Designing a minibinder against the kinase RsbW

The target is the serine/threonine-protein kinase RsbW from Nocardioides.

Target sequence: MITRDTTSDVELRLPTDSAFISVLRTATAGLAARLDFTLDDLEDVRMAVGEAAALVLEAAEPGADLTIRYWLAPRELTIAVSTTAGSVVPERDSFAWTVLTTLAEEATATTEEGIFQVTLRTASSIDVSGGDVDPRAGVDG

Starting binder sequence: MSEREKEIEDRLKVFIRVYDKLMRRGPSEDVEAIILRQLRRDAKKKGLPELEKLFKEYIAKQQ

Predicted complex (target, then binder):
């Protein structure tokens, strides 16, 4: 998995305005489509990144920008959505978090040096092992 | 379709998608309770009281 210390492949800067979430979803779907994501995977990514953006917008201080960074890998798209944090702390037990943790392979939120960031790791669900169903080797207890 | 009906449909799709995925990972009565609690809060916040009935109808069809 590409870490946040690696230079992103694509970066967007958008106003912290919910009107621009559709631009973010479209760009994200376009990038994921290059990574062999199924149509269902694309819809999941669009839903997840929309919820992440809504959460980040809730945390933004007035006048801040919304920054989105993408890392592309074979069948995997990592997305970081960030802004300059204001005084509002997003709820951790909200439905937004349930969406993120359910629809993405991995989801985290951090605040470092006044920047609130949600990071999503998403992957294609294409089953390259669909015809290869082994008996489980080794029993986990 | 009206803008309100589209908003209801779009939000319902998210709740259904999350529910279906969680149930596939580990069927549990707790999944339904958790999602319904979250749905009630979200529906109230967004002014979409129709969501609870529609979601319950979906769940009932899965039985």
């Amino acid at each position: 998995m590409i870490t946040r210390d690696t230079t992103s492949d694509v970066e967007l800067r958008l106003p912290t305005d919910s009107a621009f979430i559709s631009v973010l979803r479209t760009a994200t779907a376009g990038l994921a489509a290059r990574l062999d994501f199924t149509l269902d995977d694309l819809e999941d990514v669009r839903m997840a990144v929309g919820e992440a953006a809504a959460l980040v917008l809730e945390a933004a201080e007035p006048g801040a920008d919304l920054t989105i960074r993408y890392w592309l890998a074979p069948r995997e798209l990592t997305i970081a959505v960030s802004t300059t944090a204001g005084s509002v702390v997003p709820e951790r037990d909200s439905f937004a978090w349930t969406v993120l943790t359910t629809l993405a392979e991995e989801a985290t939120a951090t605040t470092e040096e006044g920047i609130f960031q949600v990071t999503l790791r998403t992957a294609s669900s294409i089953d390259v092992s669909g015809g290869d169903v082994d008996p489980r080797a080794g029993v986990d207890g | 379709m009206s803008e309100r009906e589209k908003e209801i449909e779009d939000r319902l799709k998210v709740f259904i998608r999350v529910y279906d995925k969680l149930m596939r990972r580990g069927p549990s009565e707790d999944v339904e309770a958790i999602i319904l609690r979250q749905l009630r809060r979200d529906a109230k916040k967004k002014g979409l009281p129709e969501l609870e009935k529609l979601f319950k109808e979906y769940i009932a069809k899965q039985q």

All structures and binding effects described here are computed predictions, and none has been measured.

1. The edit is V to T at position 18 in the binder's first helix, where valine nestles against target F95, V99, T102 and L103. Is this mutant predicted to improve on the starting design? Result: No, it is a large regression, and the starting design remains the current lead. No reliable bound arrangement emerges. Threonine is close to valine in shape, so the likely cost is placing a hydroxyl in a mostly nonpolar patch.

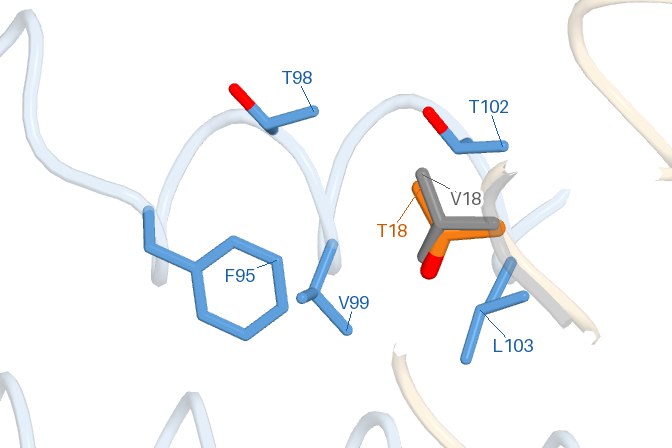
V to T at position 18 is shown with the old side chain in gray, the new one in orange, and target F95, T98, V99, T102 and L103 in blue. Throughout, dashed lines are the polar contacts of just the one model drawn; only those that persist from model to model count as bonds in the text.

2. The edit is R to M at position 11 in the first helix, where arginine forms a salt bridge with target E51 and leans on target F95. How does the mutant compare with the current lead? Result: It is predicted to bind far worse and is discarded. Its placement on the target becomes uncertain. Methionine is long but uncharged, which suggests that nonpolar contact cannot replace the salt bridge.

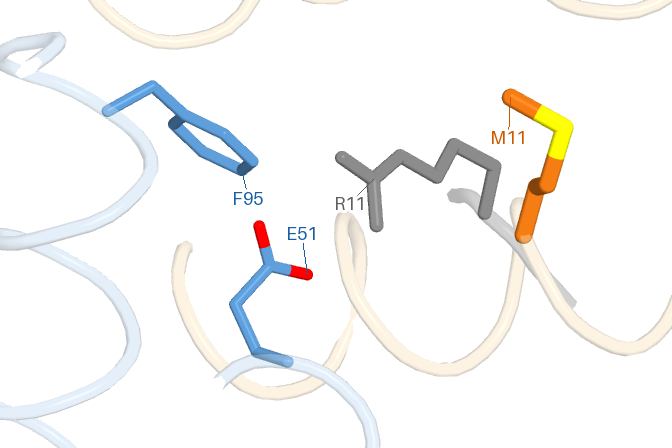
R to M at position 11 appears beside target E51 and F95.

3. The edit is I to L at position 35 in the second helix, where isoleucine only grazes target T98. Does this sacrifice predicted binding strength? Result: No, predicted strength improves, and this mutant becomes the current lead. Binder L35 now rests against target F95. Leucine branches farther from the backbone, which may help it reach the aromatic ring, and it generally suits a helix better than isoleucine does.

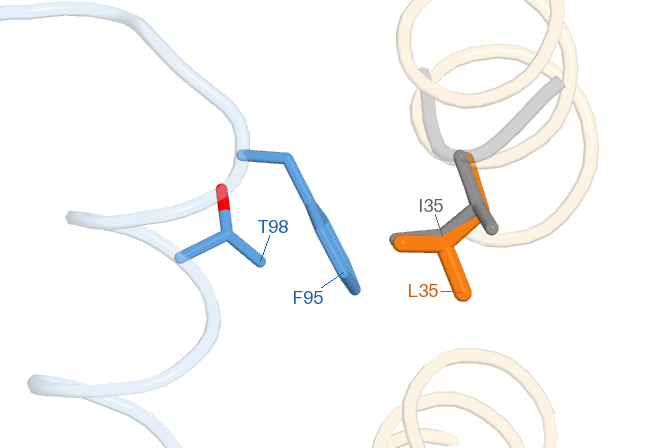
I to L at position 35 appears with target F95 and T98.

4. The edit is L to A at position 22 in the first helix, where leucine lies against target T102. Is the mutant expected to be a weaker binder? Result: Yes, it is predicted to be weaker, so binder L22 stays. Alanine makes only glancing contact with target T102, and its single methyl group is probably too short to cover the surface that leucine did.

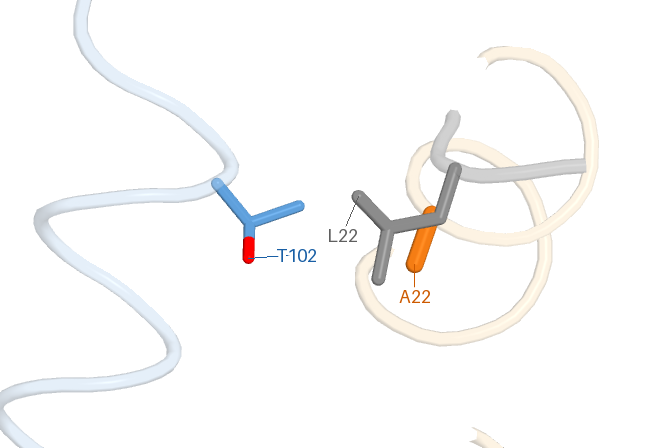
L to A at position 22 is drawn next to target T102.

5. The edit is I to V at position 59 in the third helix, where isoleucine has no lasting contact with the target. Does this represent an improvement in predicted binding? Result: No, modelled binding is neither better nor worse, and the current lead stands. Valine also stays clear of the target, and the binder appears to tolerate losing one carbon here.

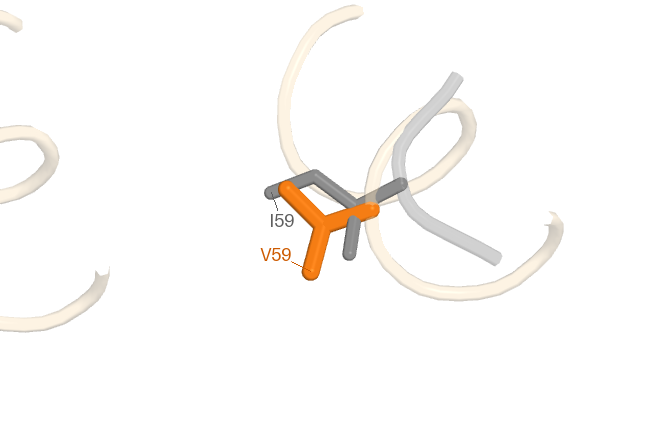
I to V at position 59 is shown with no target residue near enough to draw.

6. The edit is R to T at position 11, replacing the arginine that pairs with target E51 and touches target F95. How does modelled binding compare with that of the current lead? Result: It is far worse, and arginine is kept. The mutant cannot be placed reliably on the target. Short, neutral threonine probably supplies neither the charge nor the reach, and its branching is also less favorable in a helix.

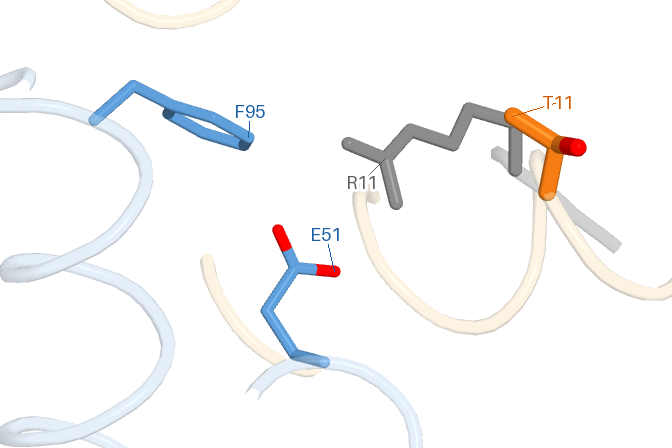
R to T at position 11 is drawn with target E51 and F95.

7. The edit is R to A at position 11, at the same site beside target E51 and F95. Does it cost predicted binding strength? Result: Yes, a great deal, and the edit is dropped. Alanine makes no persistent target contact. A salt bridge appears elsewhere, between binder K45 and target E58, but it apparently cannot make up for the charge pairing and packing that arginine provided.

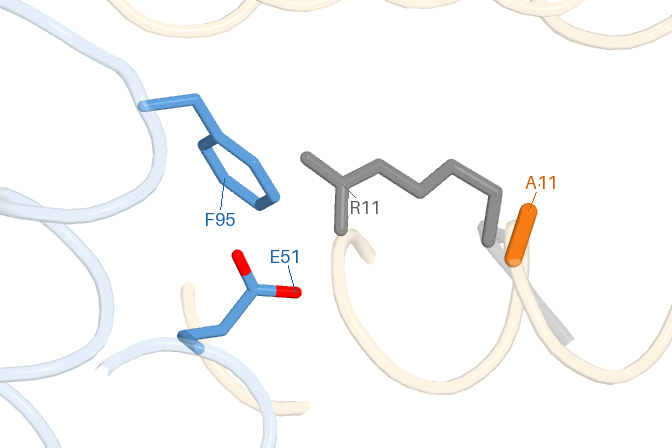
R to A at position 11 is shown near target E51 and F95.

8. The edit is Q to D at position 38 in the second helix, where glutamine touches target F95 and hydrogen bonds to target T98. Does this make a weaker binder in the prediction? Result: Yes, predicted binding weakens, and glutamine stays. Aspartate still meets target F95, and binder K45 gains a salt bridge to target E58, but the hydrogen bond is gone. Aspartate is shorter and lacks an amide donor, which probably accounts for the loss.

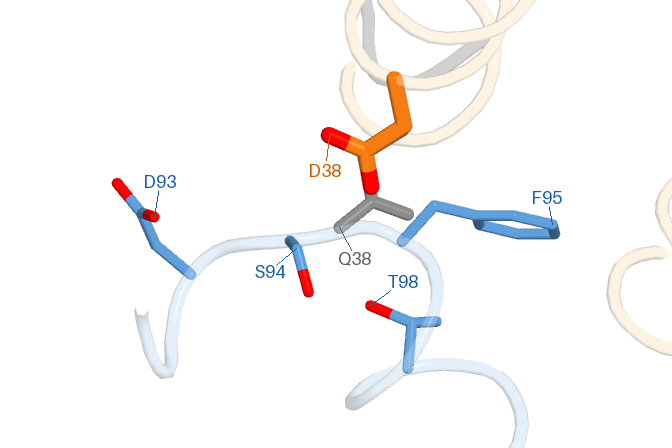
Q to D at position 38 appears with target D93, S94, F95 and T98.

9. The edit is F to Y at position 15 in the first helix, where phenylalanine sits against target F95. Is this an improvement in computed binding? Result: Yes, and the mutant, carrying both L35 and Y15, becomes the current lead. Tyrosine keeps the contact with target F95, binder L39 and D42 join it there, and binder K45 pairs with target E58. The added hydroxyl has no evident target partner, so it may act indirectly by adjusting how the helices settle.

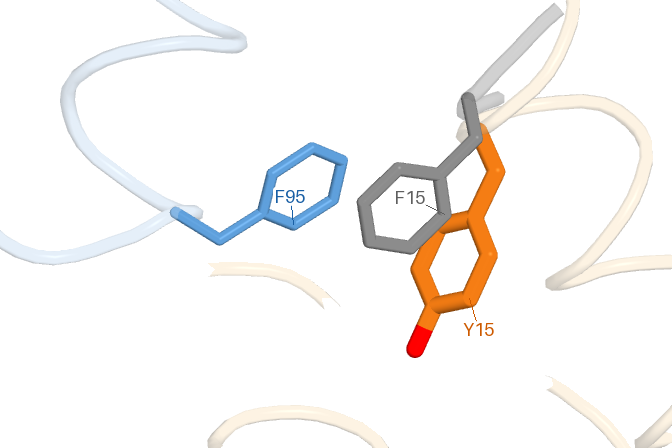
F to Y at position 15 is drawn beside target F95.

10. The edit is M to P at position 1, in the loop at the binder's amino terminus, which has no stable contact with the target. How does this mutant compare with the current lead? Result: It is predicted to bind comparably and is not adopted. Proline does not engage the target either, and its rigid backbone presumably matters little at the end of the chain.

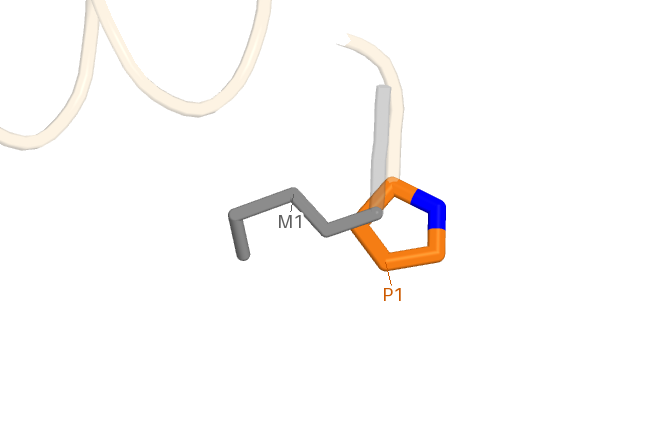
M to P at position 1 is shown with no target residue in drawing range.

11. The edit is Q to L at position 38. In the current lead, this glutamine hydrogen bonds to target T98 and the backbone of target D93, while lying against target S94 and F95. Is predicted strength sacrificed? Result: Yes, it falls, and the edit is rejected. Leucine retains only the contact with target F95, and binder R25 loses its packing against target T102. The likely reason is that a hydrocarbon side chain can form neither hydrogen bond.

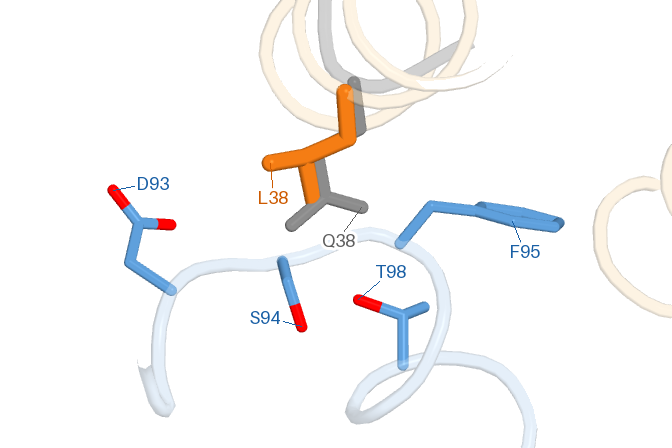
Q to L at position 38 is drawn among target D93, S94, F95 and T98.

12. The edit is V to Y at position 18, where valine fits among target F95, V99, T102 and L103. Would this be expected to weaken the binder? Result: Yes, modelled binding is much weaker, so valine is retained. The prediction yields no dependable complex. A site that accommodates compact valine probably has too little room for a tyrosine ring, which could hold the two surfaces apart.

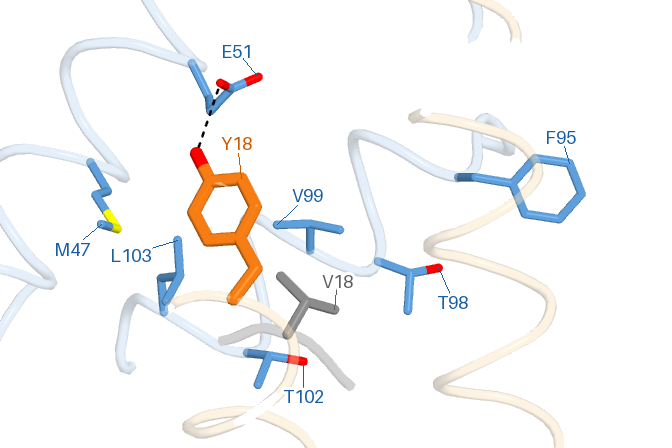
V to Y at position 18 appears with target M47, E51, F95, T98, V99, T102 and L103.

13. The edit is K to Q at position 53 in the third helix, where lysine makes no sustained target contact. Does the mutant improve predicted binding? Result: No, it is about the same, and the current lead is unchanged. Glutamine finds no partner on the target either, so the positive charge here seems to contribute little to the interface.

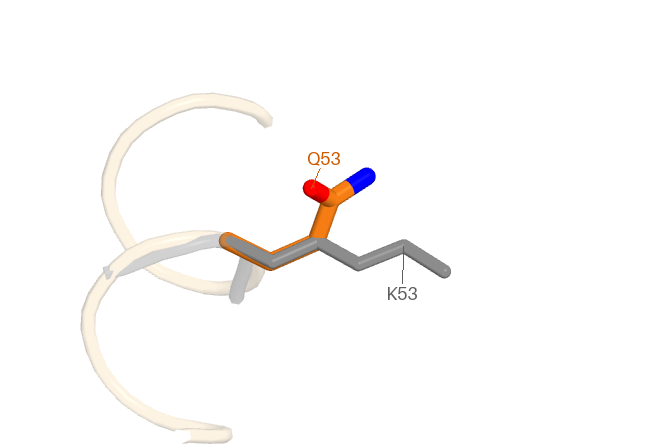
K to Q at position 53 is shown with no target residue close enough to include.

14. The edit is R to F at position 25 in the first helix, where arginine rests on target T102 and hydrogen bonds to its backbone. How does computed binding compare with that of the current lead? Result: It is comparable, and arginine stays. Phenylalanine gives up those contacts and merely brushes target D132, while binder R41 gains a salt bridge with target D93. That bridge may offset the loss, or the original contacts may be worth little.

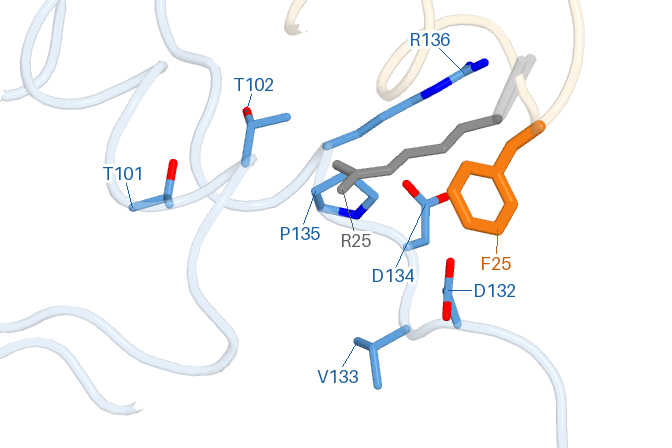
R to F at position 25 is drawn with target T101, T102 and the stretch from D132 to R136.

15. The edit is R to Q at position 41 in the second helix, where arginine lightly touches target E91 and D93. Does this give up predicted binding strength? Result: No, predicted strength is preserved, though the edit is not carried forward. Glutamine has no consistent target contact, which suggests that arginine's passing encounters with these acidic loop residues add little.

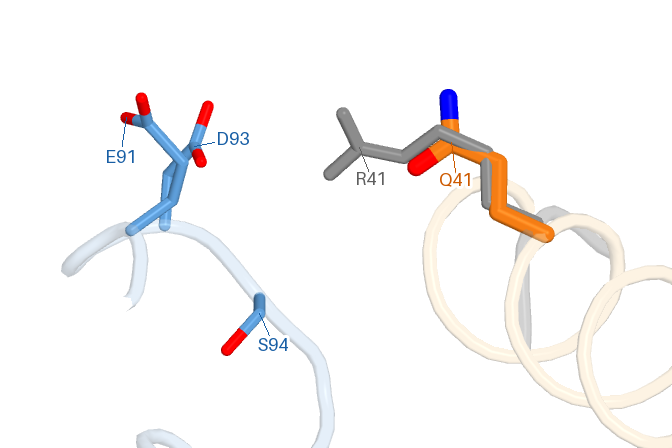
R to Q at position 41 appears near target E91, D93 and S94.

16. The edit is V to A at position 18, again replacing the valine that meets target F95, V99, T102 and L103. Is the modelled binder weaker for it? Result: Yes, far weaker in the prediction, and the current lead stands. No convincing binding geometry is found. Alanine suits a helix but probably leaves the patch underfilled. Together with the threonine and tyrosine mutants, this points to a need for both moderate size and nonpolar character.

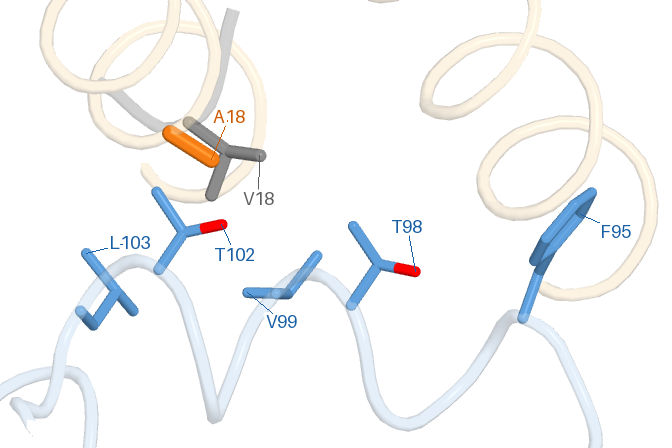
V to A at position 18 is shown with target F95, T98, V99, T102 and L103.

17. The edit is Q to F at position 38, where glutamine hydrogen bonds to target T98 and the D93 backbone and touches target S94 and F95. Does this represent a predicted improvement? Result: No, it is a large regression and is set aside. Phenylalanine lies against target D93, S94 and F95 without hydrogen bonding. Binder R17 gains contact with target L103, but binder L39 and D42 leave target F95, and binder K45 loses target E58. The bulky ring may displace the second helix.

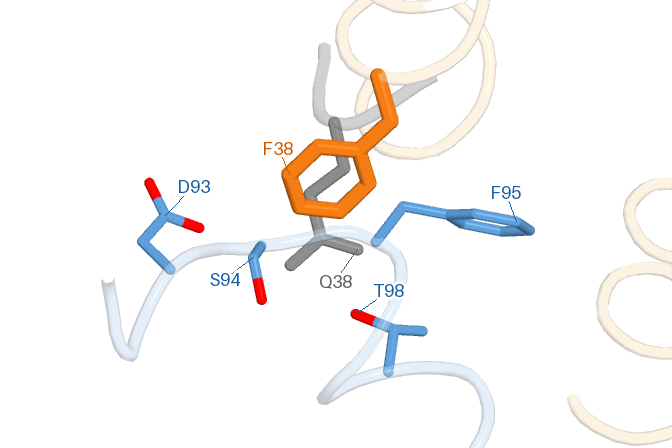
Q to F at position 38 is shown beside target D93, S94, F95 and T98.

18. The edit is Q to G at position 38, replacing the same glutamine that engages target D93, S94, F95 and T98. How does this mutant compare with the current lead? Result: It is predicted to bind far worse and is not kept. Glycine scarcely reaches target F95, and binder R11, V14 and V18 all lose their packing against that ring. Removing the side chain eliminates its hydrogen bonds and may loosen the helix, unsettling the wider interface.

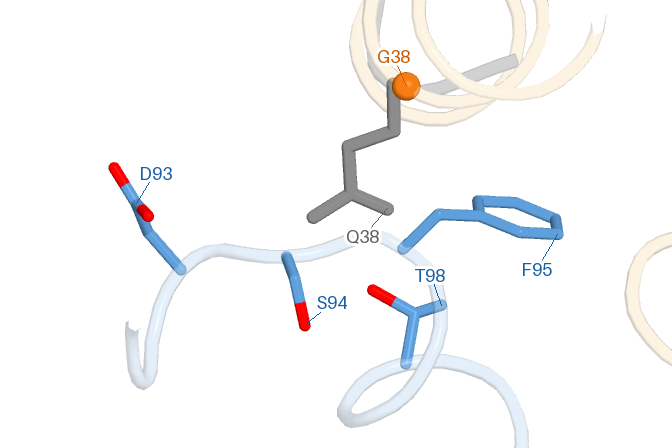
Q to G at position 38 is drawn with target D93, S94, F95 and T98.

The best design overall is mutant 9, which combines I to L at position 35 with F to Y at position 15. It is predicted to bind far better than the starting design, and its interface is modelled with confidence.

Final binder sequence: MSEREKEIEDRLKVYIRVYDKLMRRGPSEDVEAILLRQLRRDAKKKGLPELEKLFKEYIAKQQ

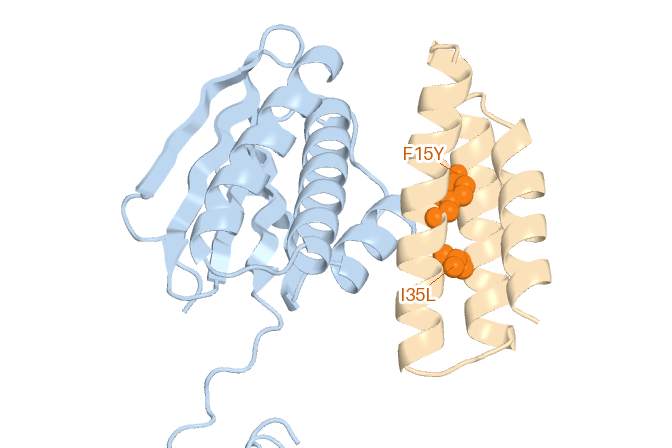
The whole final complex is shown with the target in pale blue, the binder in pale orange, and the changed side chains, binder Y15 and L35, as orange spheres.

The predictions favor a binder that surrounds target F95, here with R11, V14, Y15 and V18 from its first helix and L35, Q38, L39 and D42 from its second. Among the binder positions tested, 11, 18 and 38 are the most sensitive. Position 11 appears to need a long, positive side chain to pair with target E51. Position 18 favors nonpolar, medium-sized valine against target F95, V99, T102 and L103. Position 38 favors glutamine, whose amide can hydrogen bond to target T98 and the D93 backbone.

Around this core, the predictions prefer tyrosine to phenylalanine at binder position 15, leucine to isoleucine at 35, and leucine to alanine at 22. Binder R17 and K21 pair with target D44, and binder K45 with target E58, although no edit tests these directly. The edits tried at binder positions 1, 25, 41, 53 and 59 make little predicted difference. The changes to avoid are a neutral residue at 11, a polar, smaller or much bulkier one at 18, a very short side chain at 22, and an acid, a hydrophobic residue or glycine at 38.